Designing a minibinder against a thioredoxin domain-containing protein

This site on a thioredoxin domain-containing protein poses a mixed chemical problem. Much of it is loop, with glycines and exposed backbone running into a stretch of nonpolar side chains, while acidic and basic residues lie around the edges. A binder has to cover the greasy parts while accommodating polar groups that would otherwise be satisfied by water.

The target sequence is: MIRRALRAAVRDRGGGSIMIPFALPATDGRISRPEDFAQARVFGVIFTCNHCPYAQAWEDRLIRTQRDYADRGVRFVLISANDPARVADDSPERMRTRAQEKAYPFPYLFDETQEVAKAYGATRTPEIFLFDAARVLRYHGAPDDNYEDPGAVRHHYLRDAIEAVLTGATPATAETKPVGCTIKWK

The starting design, a 67-residue minibinder with three helices, is: QLSPQQRELILRYLRSIGELVARDPATKDYALRYLGAMLRNGYSEEVVEEAFDVFEEAEEEALRRQQ

Structure prediction before any mutation:
Amino acid sequence: MIRRALRAAVRDRGGGSIMIPFALPATDGRISRPEDFAQARVFGVIFTCNHCPYAQAWEDRLIRTQRDYADRGVRFVLISANDPARVADDSPERMRTRAQEKAYPFPYLFDETQEVAKAYGATRTPEIFLFDAARVLRYHGAPDDNYEDPGAVRHHYLRDAIEAVLTGATPATAETKPVGCTIKWK
Amino acid sequence: QLSPQQRELILRYLRSIGELVARDPATKDYALRYLGAMLRNGYSEEVVEEAFDVFEEAEEEALRRQQ
């Protein structure tokens, strides 16, 4: 039996997949959880890592995007699920150094068991999962169409999806193929 | 539909939110929106009701501990 409050909440909102929650350590030692961002109008869960040239190429654009949209209720978290035994540069210690050096405006979380990455079906770095205020998936894919040259980007997939969600619209492009290194599984 | 791993993560999470509502009532609205989104996106009523019950029981226990 579904309680009346829940039935009222579900009326006439169709959509995609629900956000899978997490409780993962950030580089500052705190555990980050989705309720830490409960007020976010747009919430991005971004799988990434230190070592990947594609992740490195998009890093500054992700930082800039978070800064540009922070006052409009957009929040990102970055997650590395890579096995440090396979890639030493992806260790939690190196993640902390990277976040400090780049002044990350978002938490950088370590998925040591890889259970969160598996639950998301994530396979690449970077790979974006963007959720609305009800935590329904609205965009999944790459940051934009050109990791090599930010000046040559024609399709700003992430930014366009953020604008659509902020205005209650459906993103014109809801899914793209992620481009990047494979996640390094244990 | 939910894998066993996804279900476990969701239930663990809703228990933790329930524990927090006694200290931060705003998290209750967040939990209800999340559960509502599960129903809207085709998750079974049985699974959503189980998740709601886990949340509610944790909230009640946290409130009892404040007495």

All structures and effects described here come from computation, and none was measured in an experiment. Each variant makes one change to the template, meaning the best design so far, and is compared with it.

Changing the binder's Tyr13 to Lys, in helix 1, is predicted to weaken binding greatly. The tyrosine lies against the target's Pro21, Pro34 and Glu35, whereas the lysine variant cannot be placed reliably. Lysine might seem a good partner for that glutamate, but a flexible charged chain is probably a poor substitute for a flat ring beside two prolines.

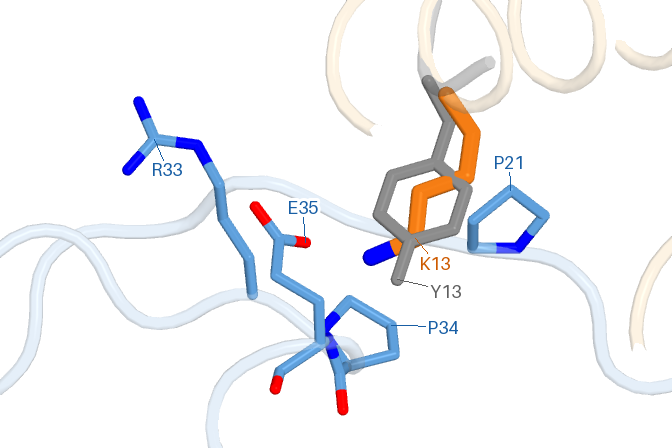
Tyr13 to Lys, overlaid on the template's pose near target Pro21, Pro34 and Glu35, with the old side chain gray, the new one orange and target residues blue. Only one of the repeated predictions is pictured each time, with dashes for its possible hydrogen bonds; the description keeps to bonds found in a majority of the models.

In helix 3 of the binder, Glu45 to Asp leaves the prediction essentially unchanged. Glutamate rests against the target's Ile2, while the shorter aspartate only grazes its Arg7. The binder's Glu49 gains a salt bridge to that arginine, but some packing on the target's first two residues disappears, so gains and losses may cancel.

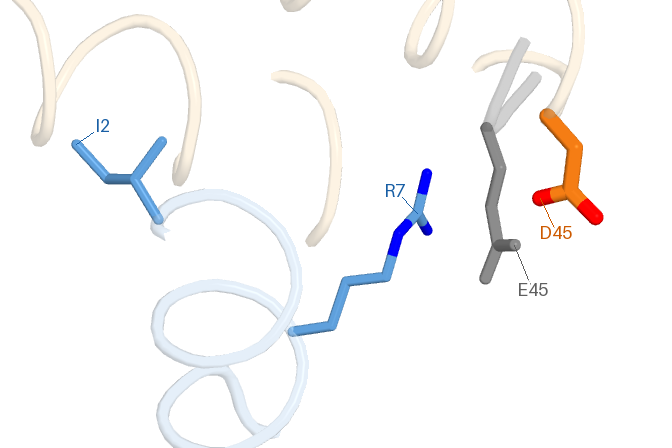
Glu45 to Asp, shown with target Ile2 and Arg7.

The binder's Leu35 to Trp, in helix 2, is disfavored by the calculation. Leucine meets the target's Leu6 in a simple nonpolar contact, and with tryptophan the model finds no dependable arrangement of the complex. Both side chains are hydrophobic, which suggests that the trouble is the size or shape of the rigid double ring.

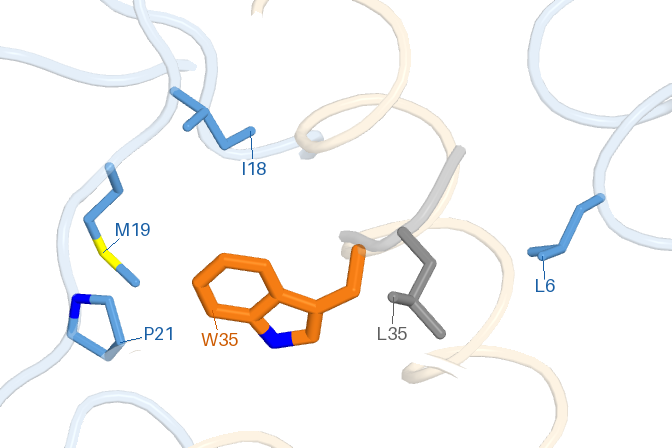
Tryptophan replacing Leu35, overlaid on the template's pose among target Leu6, Ile18, Met19 and Pro21.

With the binder's Glu45 changed to Pro, the modelled interaction stays about the same. Contact with the target's Ile2 gives way to a glancing touch on Val10, and the binder's Leu39 also loses Ile2. Proline usually disrupts helices, but this position lies at the start of helix 3, where its missing backbone NH should matter little.

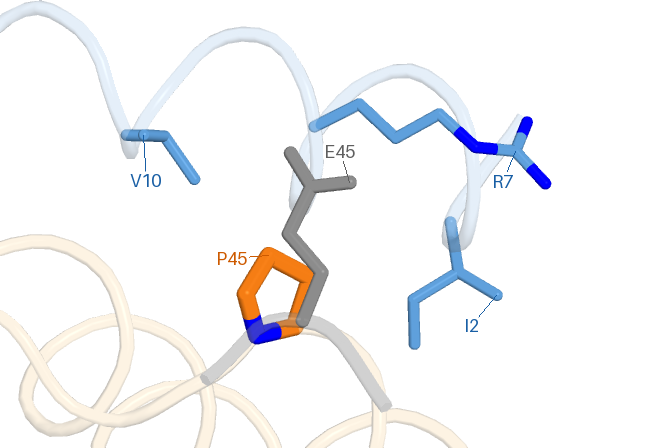
Glu45 to Pro beside target Ile2, Arg7 and Val10.

Glu45 to Gln in the binder comes out level with the template. Glutamine keeps the contact with the target's Ile2 and adds Met1, while elsewhere the binder's Tyr13 loses its packing on target Glu35. Since glutamine is nearly the same shape as glutamate, the negative charge here appears dispensable.

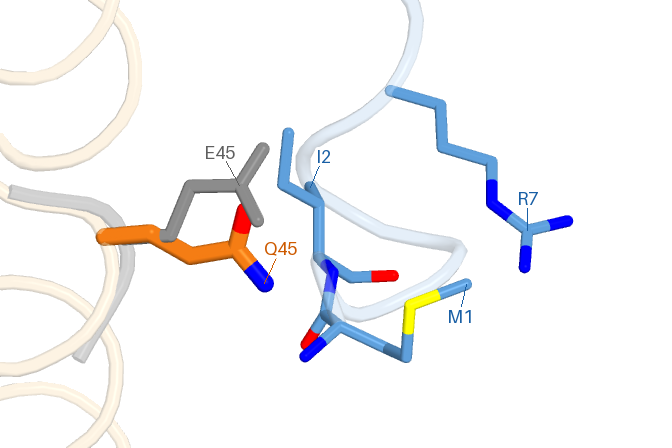
Glu45 to Gln, with Met1, Ile2 and Arg7 of the target.

One turn along helix 3, the binder's Glu49 to Ile makes no appreciable difference to the prediction. Glutamate lies against the target's Met1 and hydrogen bonds to its backbone; isoleucine only brushes target Arg3. Binder contacts with target Ile2 and Arg13 also go. Chain ends are often mobile, which may be why a bond to Met1 is worth so little.

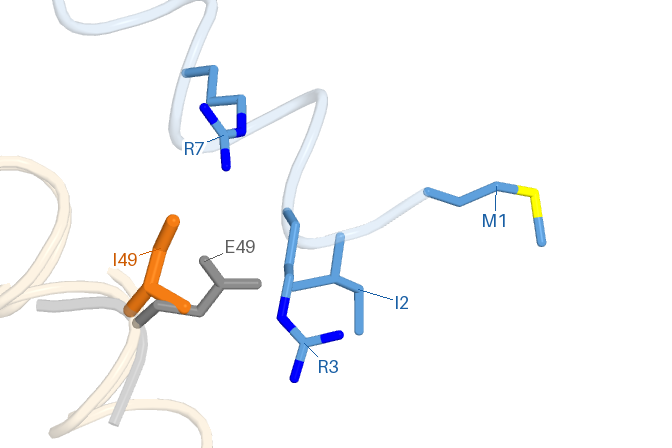
Glu49 to Ile near target Met1, Ile2, Arg3 and Arg7.

When the binder's Tyr13 is changed to Asp, the modelled interaction gets much weaker. No trustworthy binding arrangement emerges to replace the one with the ring against target Pro21, Pro34 and Glu35. Aspartate could be repelled by the glutamate, but lysine also fares badly, so loss of the broad ring is the likelier shared cause.

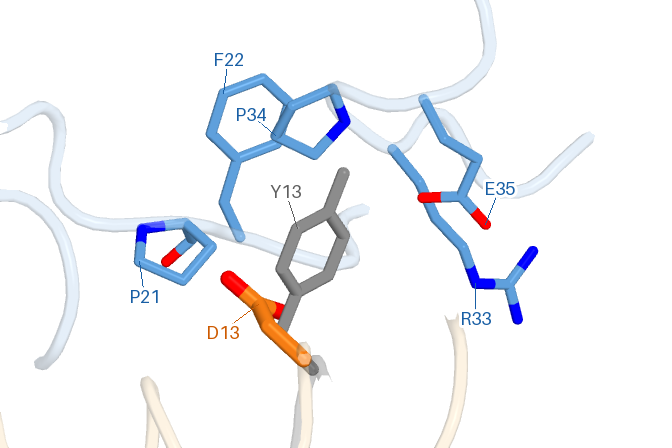
Tyr13 to Asp, superimposed on the template's pose with target Pro21, Pro34 and Glu35.

The binder's Gln6 to Phe, in helix 1, is predicted to strengthen binding greatly. Glutamine touches the target's Ile20 and Ala119 and hydrogen bonds to the Ala119 backbone. Phenylalanine gives up that bond but covers Ile20, Glu115, Val116 and Ala119. This patch is mostly nonpolar, and burying it under a ring plausibly outweighs one hydrogen bond. The whole binder also shifts: its Leu9 moves from target Ile20 to Phe22, and its Arg12 approaches the target's Arg33. Some of the gain may come from this new seating. The Phe6 variant becomes the template.

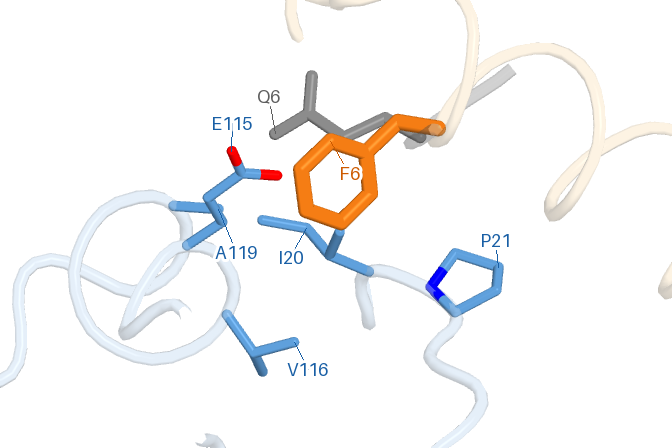
Gln6 to Phe, with the old binder overlaid on the new pose, among target Ile20, Glu115, Val116 and Ala119.

On this template, the binder's Glu45 to Asp is neither favored nor disfavored. In the shifted pose the glutamate has no consistent partner, whereas aspartate touches target Met1 and Ile2 and forms a salt bridge with Arg7. Other contacts appear nearby, though the binder's Asn41 loses a hydrogen bond to the target's Ile18 backbone. Extra contacts at an edge that is probably well hydrated need not improve a design.

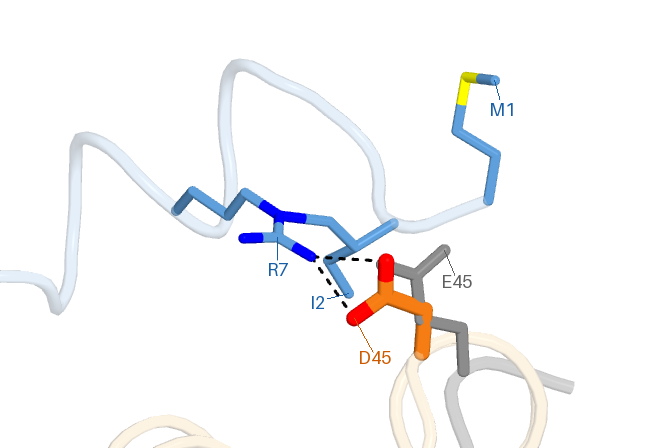
Glu45 to Asp alongside target Met1, Ile2 and Arg7.

The binder's Arg33 to Phe, in helix 2, comes out far behind in the prediction. Arginine rests on the target's Arg13 and Ala134, with its charge close to both Arg13 and Arg138. Phenylalanine removes that apparent repulsion but keeps only the Arg13 contact, and the bond from binder Asn41 to target Ile18 is lost. A rigid ring may fit poorly here, although these modest differences do not fully explain so large a drop.

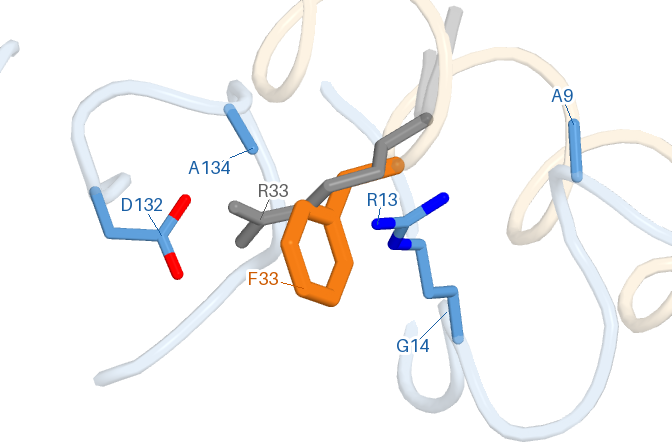
Arg33 to Phe, with target Arg13, Asp132 and Ala134.

Predicted binding becomes much weaker with the binder's Phe52 changed to Gln, in helix 3. Phenylalanine lies against the target's Leu6. Glutamine still reaches Leu6 and adds Arg3, while the binder's Leu20 and Asn41 lose their contacts with target Gln39 and Ile18, respectively. Touching a leucine with a polar amide is probably no substitute for covering it with a ring, and the ring may also support the binder's own fold.

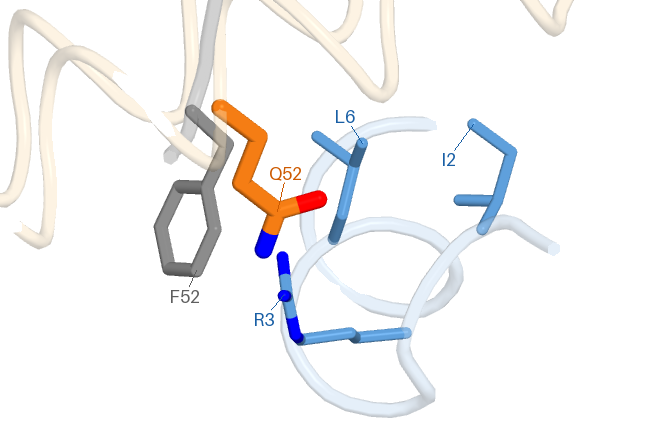
Phe52 to Gln next to target Ile2, Arg3 and Leu6.

Arg40 to Ile, in the binder's helix 2, has little effect on the modelled interaction. Arginine hydrogen bonds to the backbone of target Gly14 and Gly16 and lies against Gly15; isoleucine retains only the Gly15 contact. Bonds to a flexible glycine loop may yield little once the costs of ordering it and displacing water are paid.

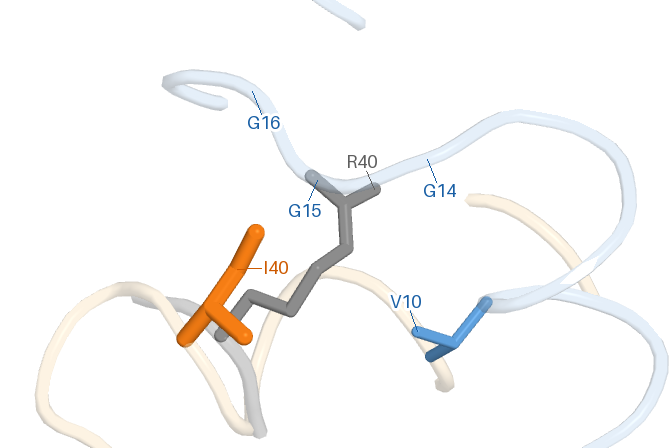
Arg40 to Ile beside target Gly14, Gly15 and Gly16.

Changing the binder's Arg33 to Leu gives about the same prediction as the template. Leucine keeps the contact with target Ala134, exchanges Arg13 for Asp12, and brings no charge near the target's arginines. Positive charge is thus not required here. Arginine and leucine both reach Ala134 while phenylalanine does not, suggesting that an aliphatic chain fits this spot better than a ring.

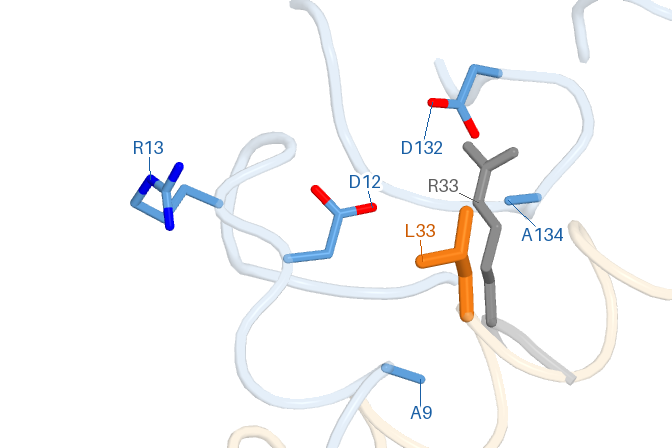
Arg33 to Leu among target Asp12, Arg13 and Ala134.

The calculation strongly disfavors the binder's Arg12 to Trp, in helix 1. Arginine forms a salt bridge with the target's Glu35 and lies against the target's Arg33, despite their like charges. Tryptophan loses both and touches Ala23 instead, and contacts elsewhere rearrange, with binder Leu20 leaving target Gln39. The lost salt bridge is a plausible cause, though the added bulk may contribute.

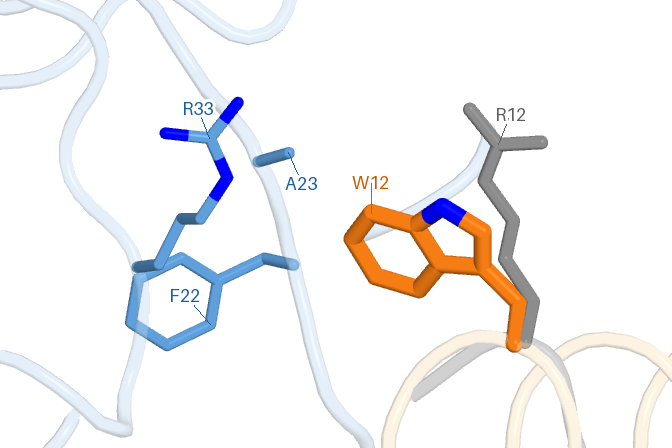
Arg12 to Trp, with the old binder overlaid on the new pose, near target Phe22, Ala23 and Arg33.

The binder's Tyr13 to Arg falls far behind in the prediction. In this template the tyrosine covers target Met19 as well as Pro21, Pro34 and Glu35, and the arginine variant has no well-defined placement. Even a long side chain with a flat tip seems unable to stand in for the ring. Charges of either sign fare badly on this largely nonpolar surface.

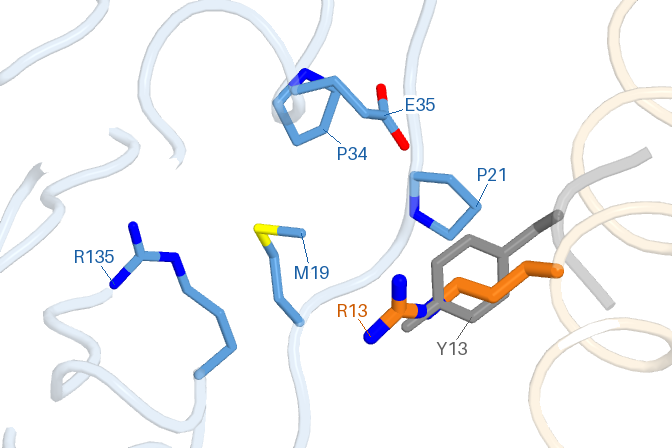
Tyr13 to Arg, with target Met19, Pro21, Pro34 and Glu35.

In helix 2, the binder's Tyr34 to Trp is predicted to weaken binding sharply. Tyrosine sits against the target's Ile18 and Arg135 and hydrogen bonds to the Met19 backbone. With tryptophan, the position of the binder becomes uncertain. The larger ring lacks the hydroxyl, so it probably cannot reproduce that combination of close fit and directed bond.

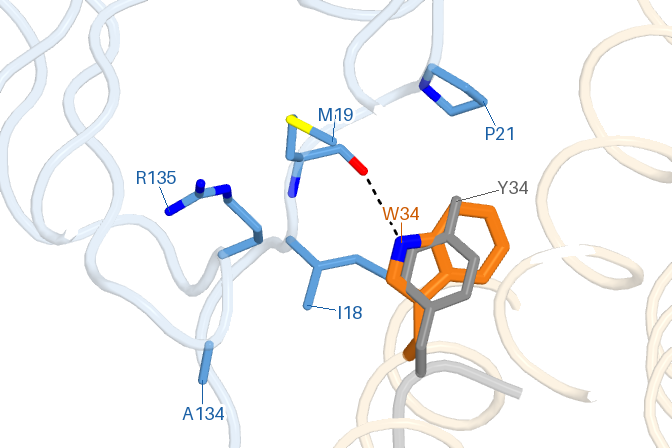
Tyr34 to Trp among target Ile18, Met19 and Arg135.

With the binder's Ser16 changed to Tyr, in helix 1, the modelled interaction gets far weaker. The small serine lies against the target's Glu35, and the tyrosine variant yields no convincing complex. Crowding is a reasonable guess, especially as binder Arg12 and Tyr13 meet the same glutamate.

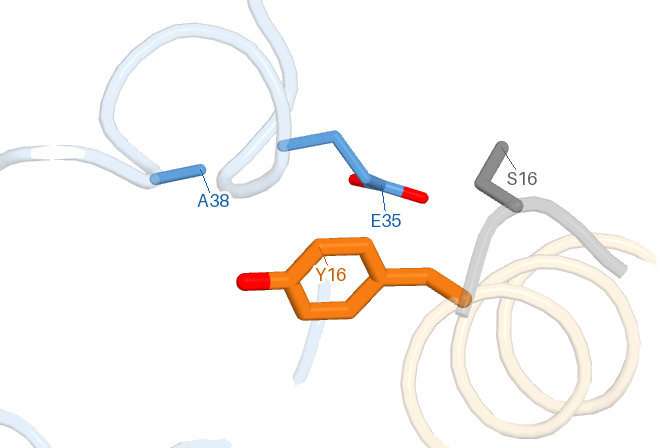
Ser16 to Tyr beside target Glu35 and Ala38.

Next door in helix 1, the binder's Ile17 to Arg comes out ahead in the prediction. Isoleucine hardly reaches the target's Ala38, whereas arginine extends to hydrogen bond with the backbone of Ala133. Exposed backbone suits a long hydrogen bond donor, and the benefit appears to outweigh the nearby positive charge of target Arg135. The binder's Ala37 and Tyr43 also gain packing on target Val136 and Ile18, respectively, while its Leu20 leaves target Ala38 and Gln39, so the new bond may be only part of the explanation. This change is carried forward.

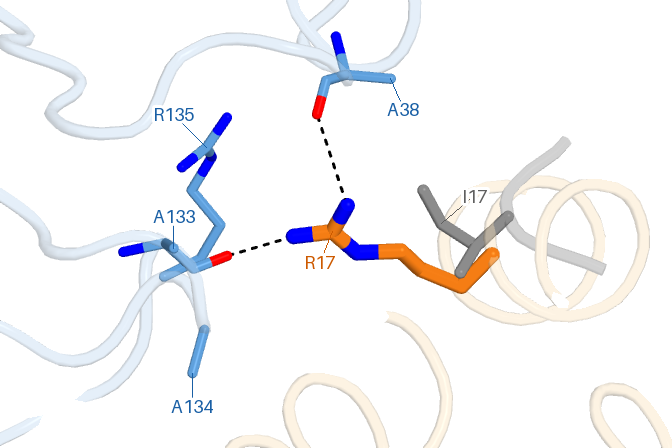
Ile17 to Arg, with target Ala38, Ala133, Ala134 and Arg135.

The best design overall combines Gln6 to Phe with Ile17 to Arg. It comes out far ahead of the starting design, and its interface is predicted with confidence.

Its sequence is: QLSPQFRELILRYLRSRGELVARDPATKDYALRYLGAMLRNGYSEEVVEEAFDVFEEAEEEALRRQQ

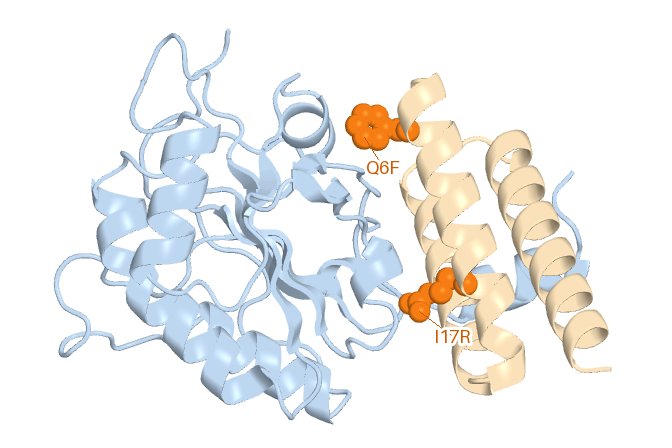
The final complex, with the target pale blue, the binder pale orange and the side chains that differ from the start as orange spheres.

The predictions favor a binder that covers this target's nonpolar patches with well-fitted side chains. Binder Phe6 lies over target Ile20, Val116 and Ala119, and binder Tyr13 over target Met19, Pro21 and Pro34. Binder Tyr34 pairs packing on target Ile18 with a bond to the Met19 backbone, while binder Leu35 and Phe52 cover target Leu6. Around these, the calculation favors arginine at binder position 12, reaching target Glu35, and at 17, reaching the target's Ala133 backbone. Binder positions 40, 45 and 49 tolerate the replacements tried without gaining from them, and 33 accepts arginine or leucine. The changes to avoid, according to the predictions, are a charge at binder position 13, a polar amide at 52, tryptophan at 12, 34 or 35, and a bulky ring at 16 or 33.